# Swapping Side Chains on a ZapA Binder

The target is ZapA, a cell division protein from Bacteroidota.

Target sequence: MDDFFEIKLMVGGCYYPLRIKRKDEFVYREAARRINDKLNRYIERYPNLRKEDYYVMTAIHISVVNIMWESFNDTTPYKEKIRQLDKELESFLNCESEPEDKQ

Starting binder design: SDIYVDFMRETLLDAIETLVAGAEELGRSALAETYRDMAEIVRTQDLSGDEVGDLMRELREIATEAGRQQ

Modelled complex:
Amino acid sequence: MDDFFEIKLMVGGCYYPLRIKRKDEFVYREAARRINDKLNRYIERYPNLRKEDYYVMTAIHISVVNIMWESFNDTTPYKEKIRQLDKELESFLNCESEPEDKQ
Amino acid sequence: SDIYVDFMRETLLDAIETLVAGAEELGRSALAETYRDMAEIVRTQDLSGDEVGDLMRELREIATEAGRQQ
């Protein structure tokens, strides 16, 4: 069974206890680090907002960047390319002198 | 000051620069250059909120098409 243990993530100057698998520790600590970086940048750049506003801005930023990255890594066209290559491989293995429909 | 426009502009720039790094890692130099050109527009031009929104949509469309070609 996977090893679970407690860590405390520091986010926005507060500590949050989590029980996680030991193999996942890096991801959670890196996530906390990235959130803190954005919070600190927004506090410095846009002073005098509510504390909640900085968390909302951080969430929006992370979500927008993630959506752009997901658009770049969409695998739906990749699945269609794999099917297309399968058809081409079958045609090639038939050793026909005349090409069939390209797909 | 227009905090909303400035925040969305900074978010757009960070998204573009993430895609530059991704395109370079994949060896897609022409795509990386396209993203760099967009980043330069964002860095140097005084964009309205509508113009930032238009660039957000364009960036997503370019990223989607680029992903289809991988």
């Amino acid at each position: 069974m996977d090893d679970f243990f407690e860590i405390k993530l520091m986010v926005g100057g507060c500590y949050y206890p989590l029980r996680i698998k030991r193999k996942d520790e890096f991801v959670y600590r890196e996530a906390a680090r990235r959130i803190n970086d954005k919070l600190n940048r927004y506090i410095e750049r846009y002073p005098n907002l509510r504390k909640e506003d900085y968390y909302v801005m951080t969430a929006i930023h992370i979500s927008v960047v993630n959506i752009m990255w997901e658009s770049f890594n969409d695998t739906t066209p990749y699945k269609e390319k794999i099917r297309q290559l399968d058809k081409e491989l079958e045609s090639f293995l038939n050793c026909e002198s005349e090409p069939e429909d390209k797909q | 000051s227009d905090i909303y426009v400035d925040f969305m502009r900074e978010t757009l720039l960070d998204a573009i620069e993430t895609l530059v790094a991704g395109a370079e890692e994949l060896g897609r130099s022409a795509l990386a250059e396209t993203y760099r050109d967009m980043a330069e527009i964002v860095r140097t031009q005084d964009l309205s909120g509508d113009e930032v929104g238009d660039l957000m949509r364009e960036l997503r469309e370019i990223a989607t098409e680029a992903g289809r070609q991988q």

Structures and binding effects here are computed from models, not measured, and no experiment has yet tested them.

## Helix 3 over target Met68, and Phe7 on helix 1

Trial 1: What happens when two helix 3 residues of the binder become leucine, through the swaps M56L and A63L? In the starting design, Met56 packs against target Val64 and Met68, while the small Ala63 rests on target Ser71 and Phe72.

Prediction: the pair ranks far worse, so the start remains the best design so far. The model no longer places the binder with confidence, leaving no new contacts to read. Leucine is bulkier than alanine, so crowding at position 63 is one possible cause, but the trial can't separate the two swaps.

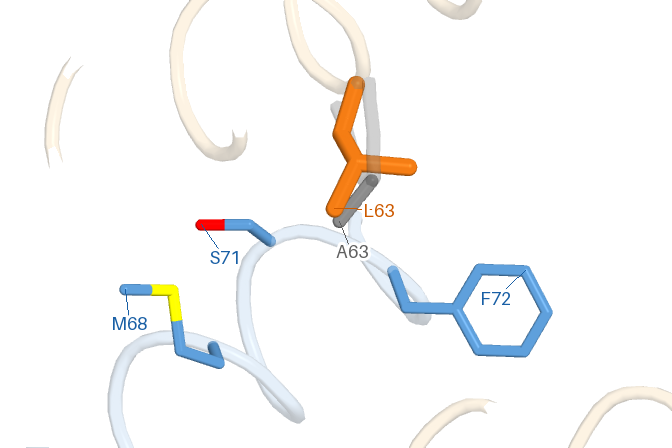
Close-up of A63L laid onto the earlier design's pose, with the old side chain gray, the new one orange and target Met68, Ser71 and Phe72 blue. The close-ups each come from a single predicted structure, whose polar contacts are dashed; the discussion ignores those that don't recur across predictions.

Trial 2: Can the binder take F7K on helix 1 together with L59Y on helix 3? Phe7 packs among target Tyr42, Tyr46, Met57 and Ile60, and its backbone hydrogen-bonds to Tyr46. Leu59 packs on target Met68.

Prediction: binding is far weaker, and the best design so far is unchanged. No reliable docked arrangement survives. Lysine brings a positive charge to a mostly greasy, aromatic site, which probably hurts, though L59Y may share the blame.

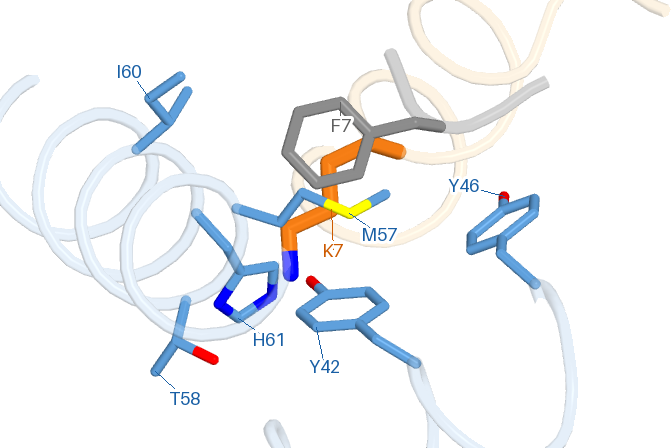
Close-up of F7K laid onto the earlier design's pose, with target Tyr42, Tyr46, Met57 and Ile60.

Trial 3: What do S29T and R60H do? Ser29, on helix 2, has no steady contact with the target. Arg60, on helix 3, packs on target Met68.

Prediction: the design ranks about level with the best so far, which is kept. Thr29 still makes no steady contact. His60 stays on Met68 and adds a hydrogen bond to target Ser71. That extra bond brings no visible gain, perhaps because histidine gives up some of arginine's length.

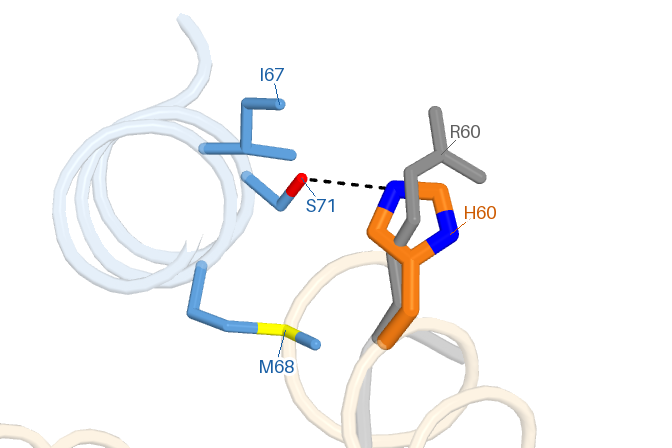
Close-up of R60H, with target Ile67, Met68 and Ser71.

## The acids of helix 1, and the surroundings of target Phe72

Trial 4: How do two acidic positions on helix 1 respond to D6L and D14E? Asp6 forms a salt bridge with target Arg45 and a hydrogen bond to target Tyr46, which it also packs against. Asp14 forms a salt bridge with target Lys38 and both hydrogen-bonds to and packs on target His61.

Prediction: this version is expected to reduce affinity, and it isn't carried forward. Glu14 keeps all of Asp14's contacts, but Leu6 keeps only the packing on Tyr46. Losing a negative charge beside Arg45 may explain the drop, although a subtler effect of D14E can't be excluded.

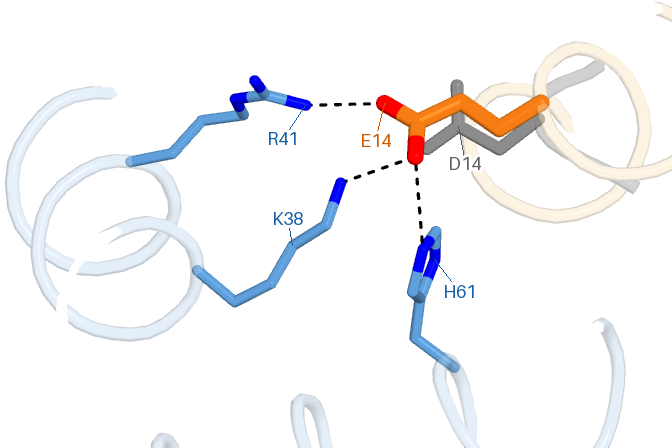
Close-up of D14E, with target Lys38, Arg41 and His61.

Trial 5: What follows from Y35W on helix 2 and A63E on helix 3? Tyr35 only grazes target Phe72. Ala63 packs on target Ser71 and Phe72.

Prediction: the pair ranks far worse, and the starting design still leads. The model loses its hold on how the two proteins fit together. Glutamate is both larger than alanine and charged, a likely poor match for Phe72, but Y35W changed at the same time.

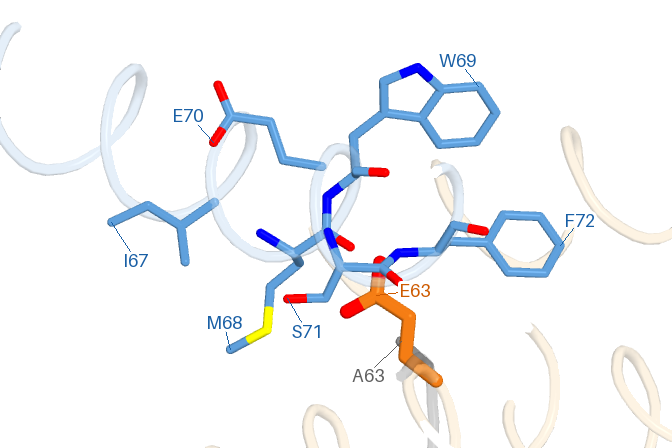
Close-up of A63E laid onto the earlier design's pose, with target Met68, Ser71 and Phe72.

Trial 6: Can L19K and R68H be accommodated? Leu19, on helix 1, packs against target Met68, Trp69 and Phe72. Arg68, near the end of helix 3, packs on target Pro77.

Prediction: this is predicted to bind much more weakly, so the best design so far stands. Neither new residue has a trustworthy position. A charged lysine is an unlikely partner for three largely hydrophobic side chains, which makes L19K a suspect, not a proven culprit.

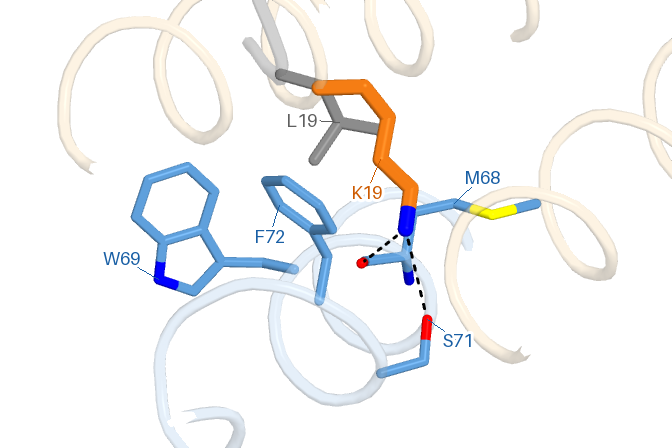
Close-up of L19K, with target Met68, Trp69, Ser71 and Phe72.

## Helix 1 from Phe7 to Leu26

Trial 7: Will a flexible greasy chain serve at position 7 if F7M is paired with G67V? Phe7 packs on target Tyr42, Tyr46, Met57 and Ile60. Gly67, on helix 3, lies lightly against target Ser71, Phe72 and Asp74.

Prediction: binding is far weaker, and neither swap is kept. Again there is no dependable pose. Methionine is hydrophobic but has no aromatic ring to set beside the tyrosines, a plausible loss, while the added bulk of Val67 remains a confounder.

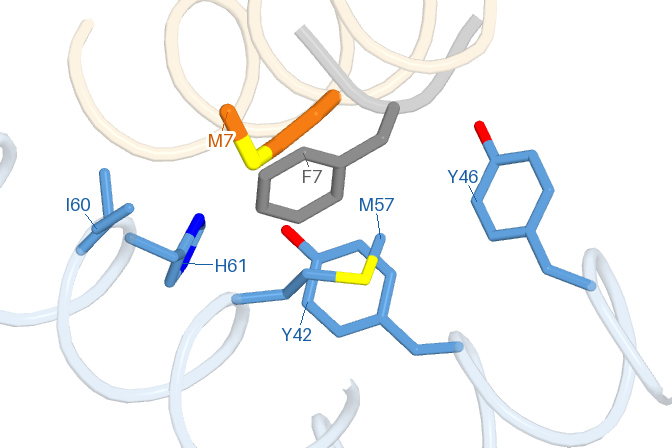
Close-up of F7M, with target Tyr42, Tyr46, Met57 and Ile60.

Trial 8: What if L19M and M56L exchange one greasy residue for another on each of two helices? Leu19 packs on target Met68, Trp69 and Phe72, and Met56 on target Val64 and Met68.

Prediction: the swaps are expected to reduce affinity greatly, and the best design so far holds. Met19 loses Phe72, and Leu56 loses Met68. Elsewhere, Asp6 drops its hydrogen bond to Tyr46, and Ala15 comes away from Val65 and Met68. Small differences in shape may be enough to loosen this packing.

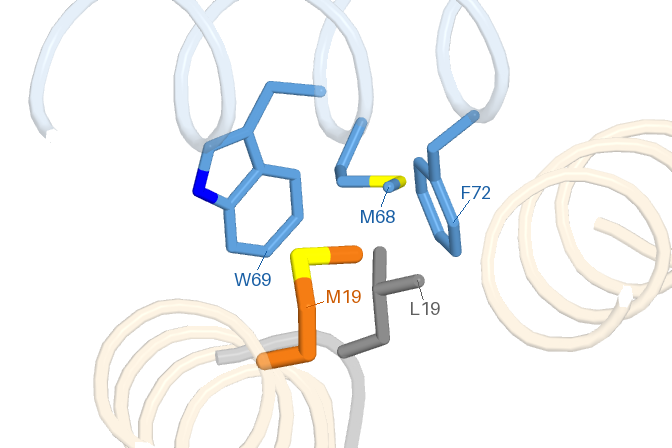
Close-up of L19M, with target Met68, Trp69 and Phe72.

Trial 9: How does L19M fare beside A66E instead? Leu19 has the same three partners, and Ala66, on helix 3, packs on target Phe72.

Prediction: this ranks worse, and the starting design is retained. Met19 now keeps all three partners, but Glu66 hardly meets Phe72. Asp14 also loses its hydrogen bond to His61, and Ala15 its packing on Val65 and Met68. A charge next to Phe72's ring may be unfavorable, yet L19M is present too.

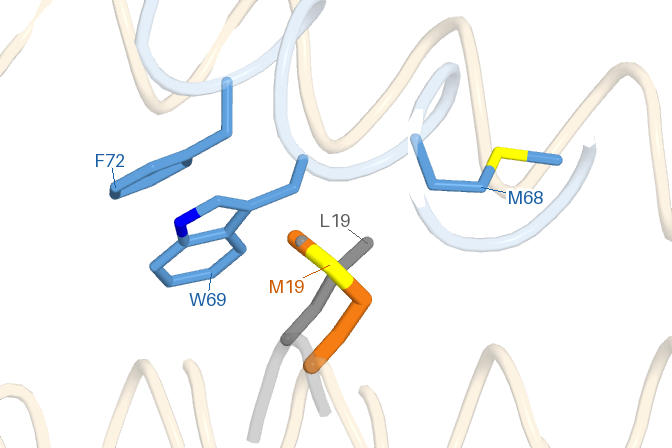
Close-up of L19M, with target Met68, Trp69 and Phe72.

Trial 10: What do T11V and L26R do on helix 1? Thr11 packs on target His61 and Val64, and Leu26 packs on target Phe72.

Prediction: the pair ranks better, so both swaps carry forward as the best design so far. Val11 keeps Thr11's partners. Arg26 stays on Phe72 and adds a hydrogen bond to target Asn73, a likely help. Glu10 gains packing on Tyr42 and Asp14 on Val65, even as Asp6 loses its polar contacts with Arg45 and Tyr46, and Asp14 its salt bridge with Lys38. Neither swap can claim the gain alone.

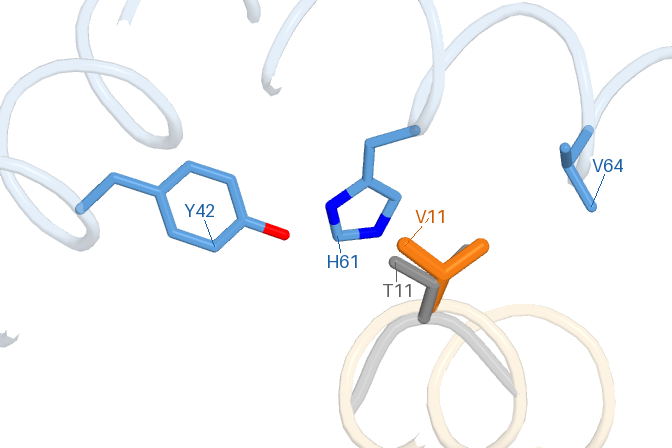
Close-up of T11V, with target Tyr42, His61 and Val64.

Trial 11: With those swaps in place, what do V11A and L19N change? Val11 packs on target His61 and Val64, and Leu19 on target Met68, Trp69 and Phe72.

Prediction: binding is far weaker, and the best design so far is still the one from Trial 10. Ala11 touches the same residues. The side chain of Asn19 hydrogen-bonds to the backbone of Met68 but packs only on Phe72. Asp14 regains Lys38, and Ala23 reaches Phe72. Polar asparagine probably suits this greasy spot poorly, though the smaller Ala11 could contribute.

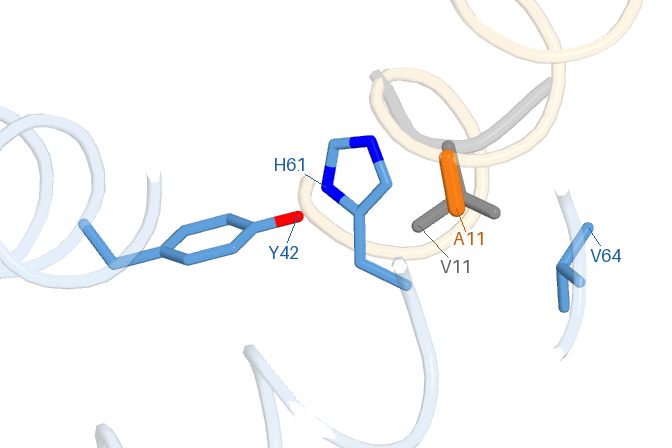
Close-up of V11A, with target Tyr42, His61 and Val64.

## Helix 3 once more, and both ends of the Phe7 region

Trial 12: What happens when neighbors on helix 3 change through L59R and R60L? Leu59 packs on target Met68. Arg60 packs there too and hydrogen-bonds to target Ser71.

Prediction: this is predicted to diminish binding severely, and nothing is carried forward. The docked pose can't be trusted. Placing a charge at position 59, against Met68, is a reasonable suspect, but the swaps were made together.

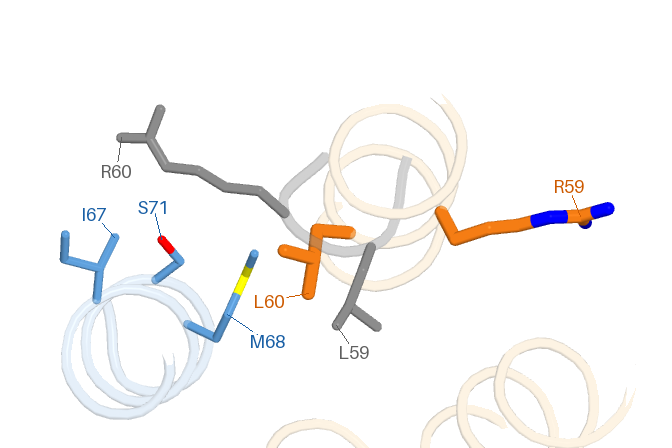
Close-up of R60L and L59R laid onto the earlier design's pose, with target Ile67, Met68 and Ser71.

Trial 13: Is there room for two tryptophans, I3W and M56W? Ile3, near the start of helix 1, packs on target Tyr46 and Leu49. Met56 packs on target Val64 and Met68.

Prediction: the design ranks far worse, leaving the best so far in place. The model finds no arrangement it can stand behind. Tryptophan is much larger than either original residue, so crowding is likely, at one site or both.

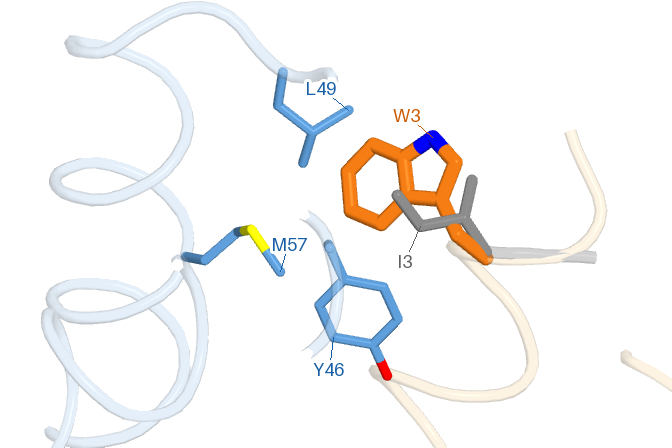
Close-up of I3W, with target Tyr46, Leu49 and Met57.

Trial 14: What do F7I on helix 1 and L31D on helix 2 bring? Phe7 now packs on target Tyr42, Met57 and Ile60, and Leu31 on target Phe72.

Prediction: binding is far weaker, and both swaps are dropped. No confident placement remains. Isoleucine stays greasy but lacks an aromatic ring, a possible cost at position 7. The new charge of Asp31 near Phe72 could matter just as much.

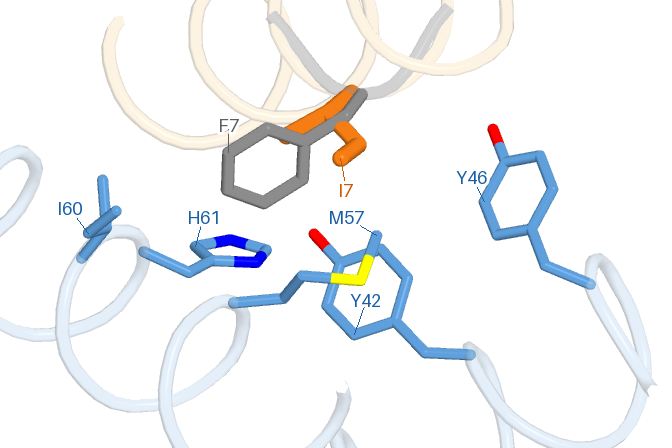
Close-up of F7I laid onto the earlier design's pose, with target Tyr42, Tyr46, Met57 and Ile60.

## Around target Tyr42, Arg45 and Met57

Trial 15: How does a larger ring behave at position 7, with F7W made alongside Y35F? Phe7 packs on target Tyr42, Met57 and Ile60, and Tyr35 just brushes target Phe72.

Prediction: the pair is predicted to bind more tightly and becomes the best design so far. Trp7 keeps all three partners, and its side chain adds a hydrogen bond to the backbone of Met57, a likely benefit. Phe35 has no steady contact. Thr18 gains Trp69 and Arg60 gains Ile67, while Met56 loses Val64. The share owed to Y35F is unknown.

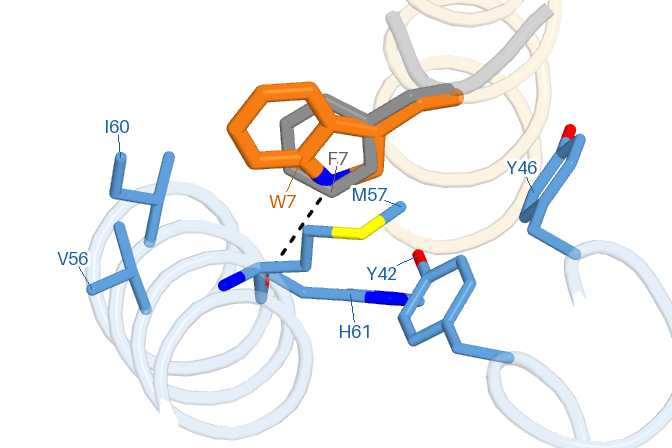
Close-up of F7W, with target Tyr42, Tyr46, Met57 and Ile60.

Trial 16: What if two charged residues turn greasy, through E10V and R60L? Glu10 forms a salt bridge with target Arg45. Arg60 packs on target Ile67 and Met68 and hydrogen-bonds to target Ser71.

Prediction: this is expected to enhance affinity, and both swaps join the best design so far. Val10 packs on Tyr42 and Arg45, while Leu60 keeps only Met68. Asp6 recovers its salt bridge with Arg45 and hydrogen bond to Tyr46, and Trp7 gains one to Tyr42. Ala15 loses Val65. Asp6 may make up for the charge lost at Glu10, but the trial doesn't isolate either swap.

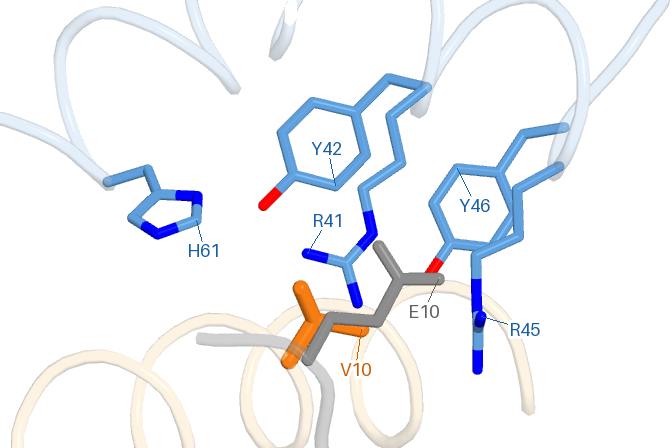
Close-up of E10V, with target Arg41, Tyr42, Arg45 and Tyr46.

## Gly22 and Leu59 beside target Trp69 and Met68

Trial 17: Can G22P on helix 1 and L59I on helix 3 be added? Gly22 lightly touches target Trp69 and Phe72, and Leu59 packs on target Met68.

Prediction: the pair ranks worse, so the design from Trial 16 stays the best. Pro22 packs on Phe72, and Ile59 remains on Met68, but Leu19 loses Trp69. Proline fits poorly inside a helix, so a disturbed helix 1 is one possible reason.

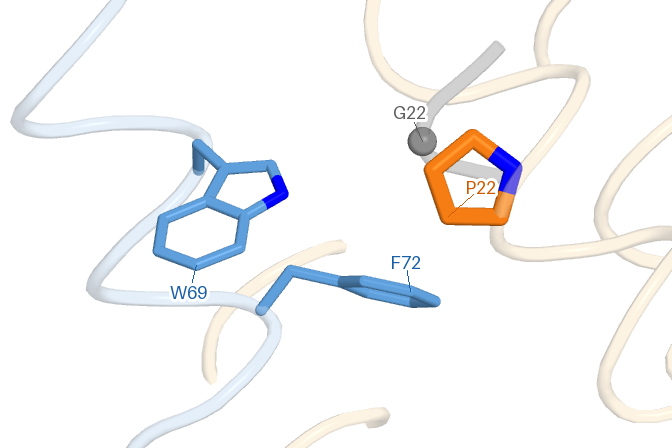
Close-up of G22P, with target Trp69 and Phe72.

## The complete interface

The overall best design carries T11V, L26R, F7W, Y35F, E10V and R60L, and is predicted to bind far more strongly than the start.

Final binder design: SDIYVDWMRVVLLDAIETLVAGAEERGRSALAETFRDMAEIVRTQDLSGDEVGDLMRELLEIATEAGRQQ

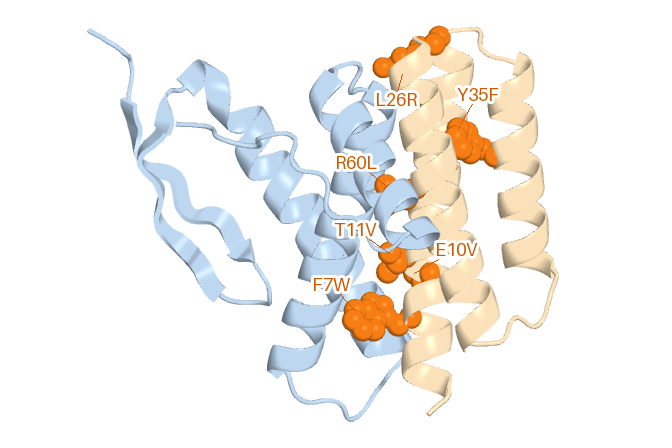
The whole final complex, target pale blue and binder pale orange, with the side chains that differ from the start as orange spheres.

## What this target wants from a binder

The predictions favor a greasy helix 1 with a few well-placed polar groups. Position 7 appears to want an aromatic side chain: tryptophan appears in a better design, while lysine, methionine and isoleucine all appear in far worse ones, each with a partner swap. Position 19 favors leucine against target Met68, Trp69 and Phe72; lysine, asparagine and methionine all come with losses. Valine works at positions 10 and 11 in the final design.

Around these, Asp6 can pair with target Arg45, and Arg26 can reach target Asn73. Asp6's contacts are not indispensable, since Trial 10 improves without them.

On helix 3, the predictions favor keeping Met56 and Leu59 over target Met68, and small alanines at 63 and 66 beside target Phe72. Position 60 is more tolerant: histidine changes little, and leucine appears in one better and one far worse design.

What to avoid, then, is charge or extra bulk where the binder packs closely on Met68 and Phe72, and proline within helix 1. Because every trial combined two swaps, these remain leanings to test one at a time, not settled rules.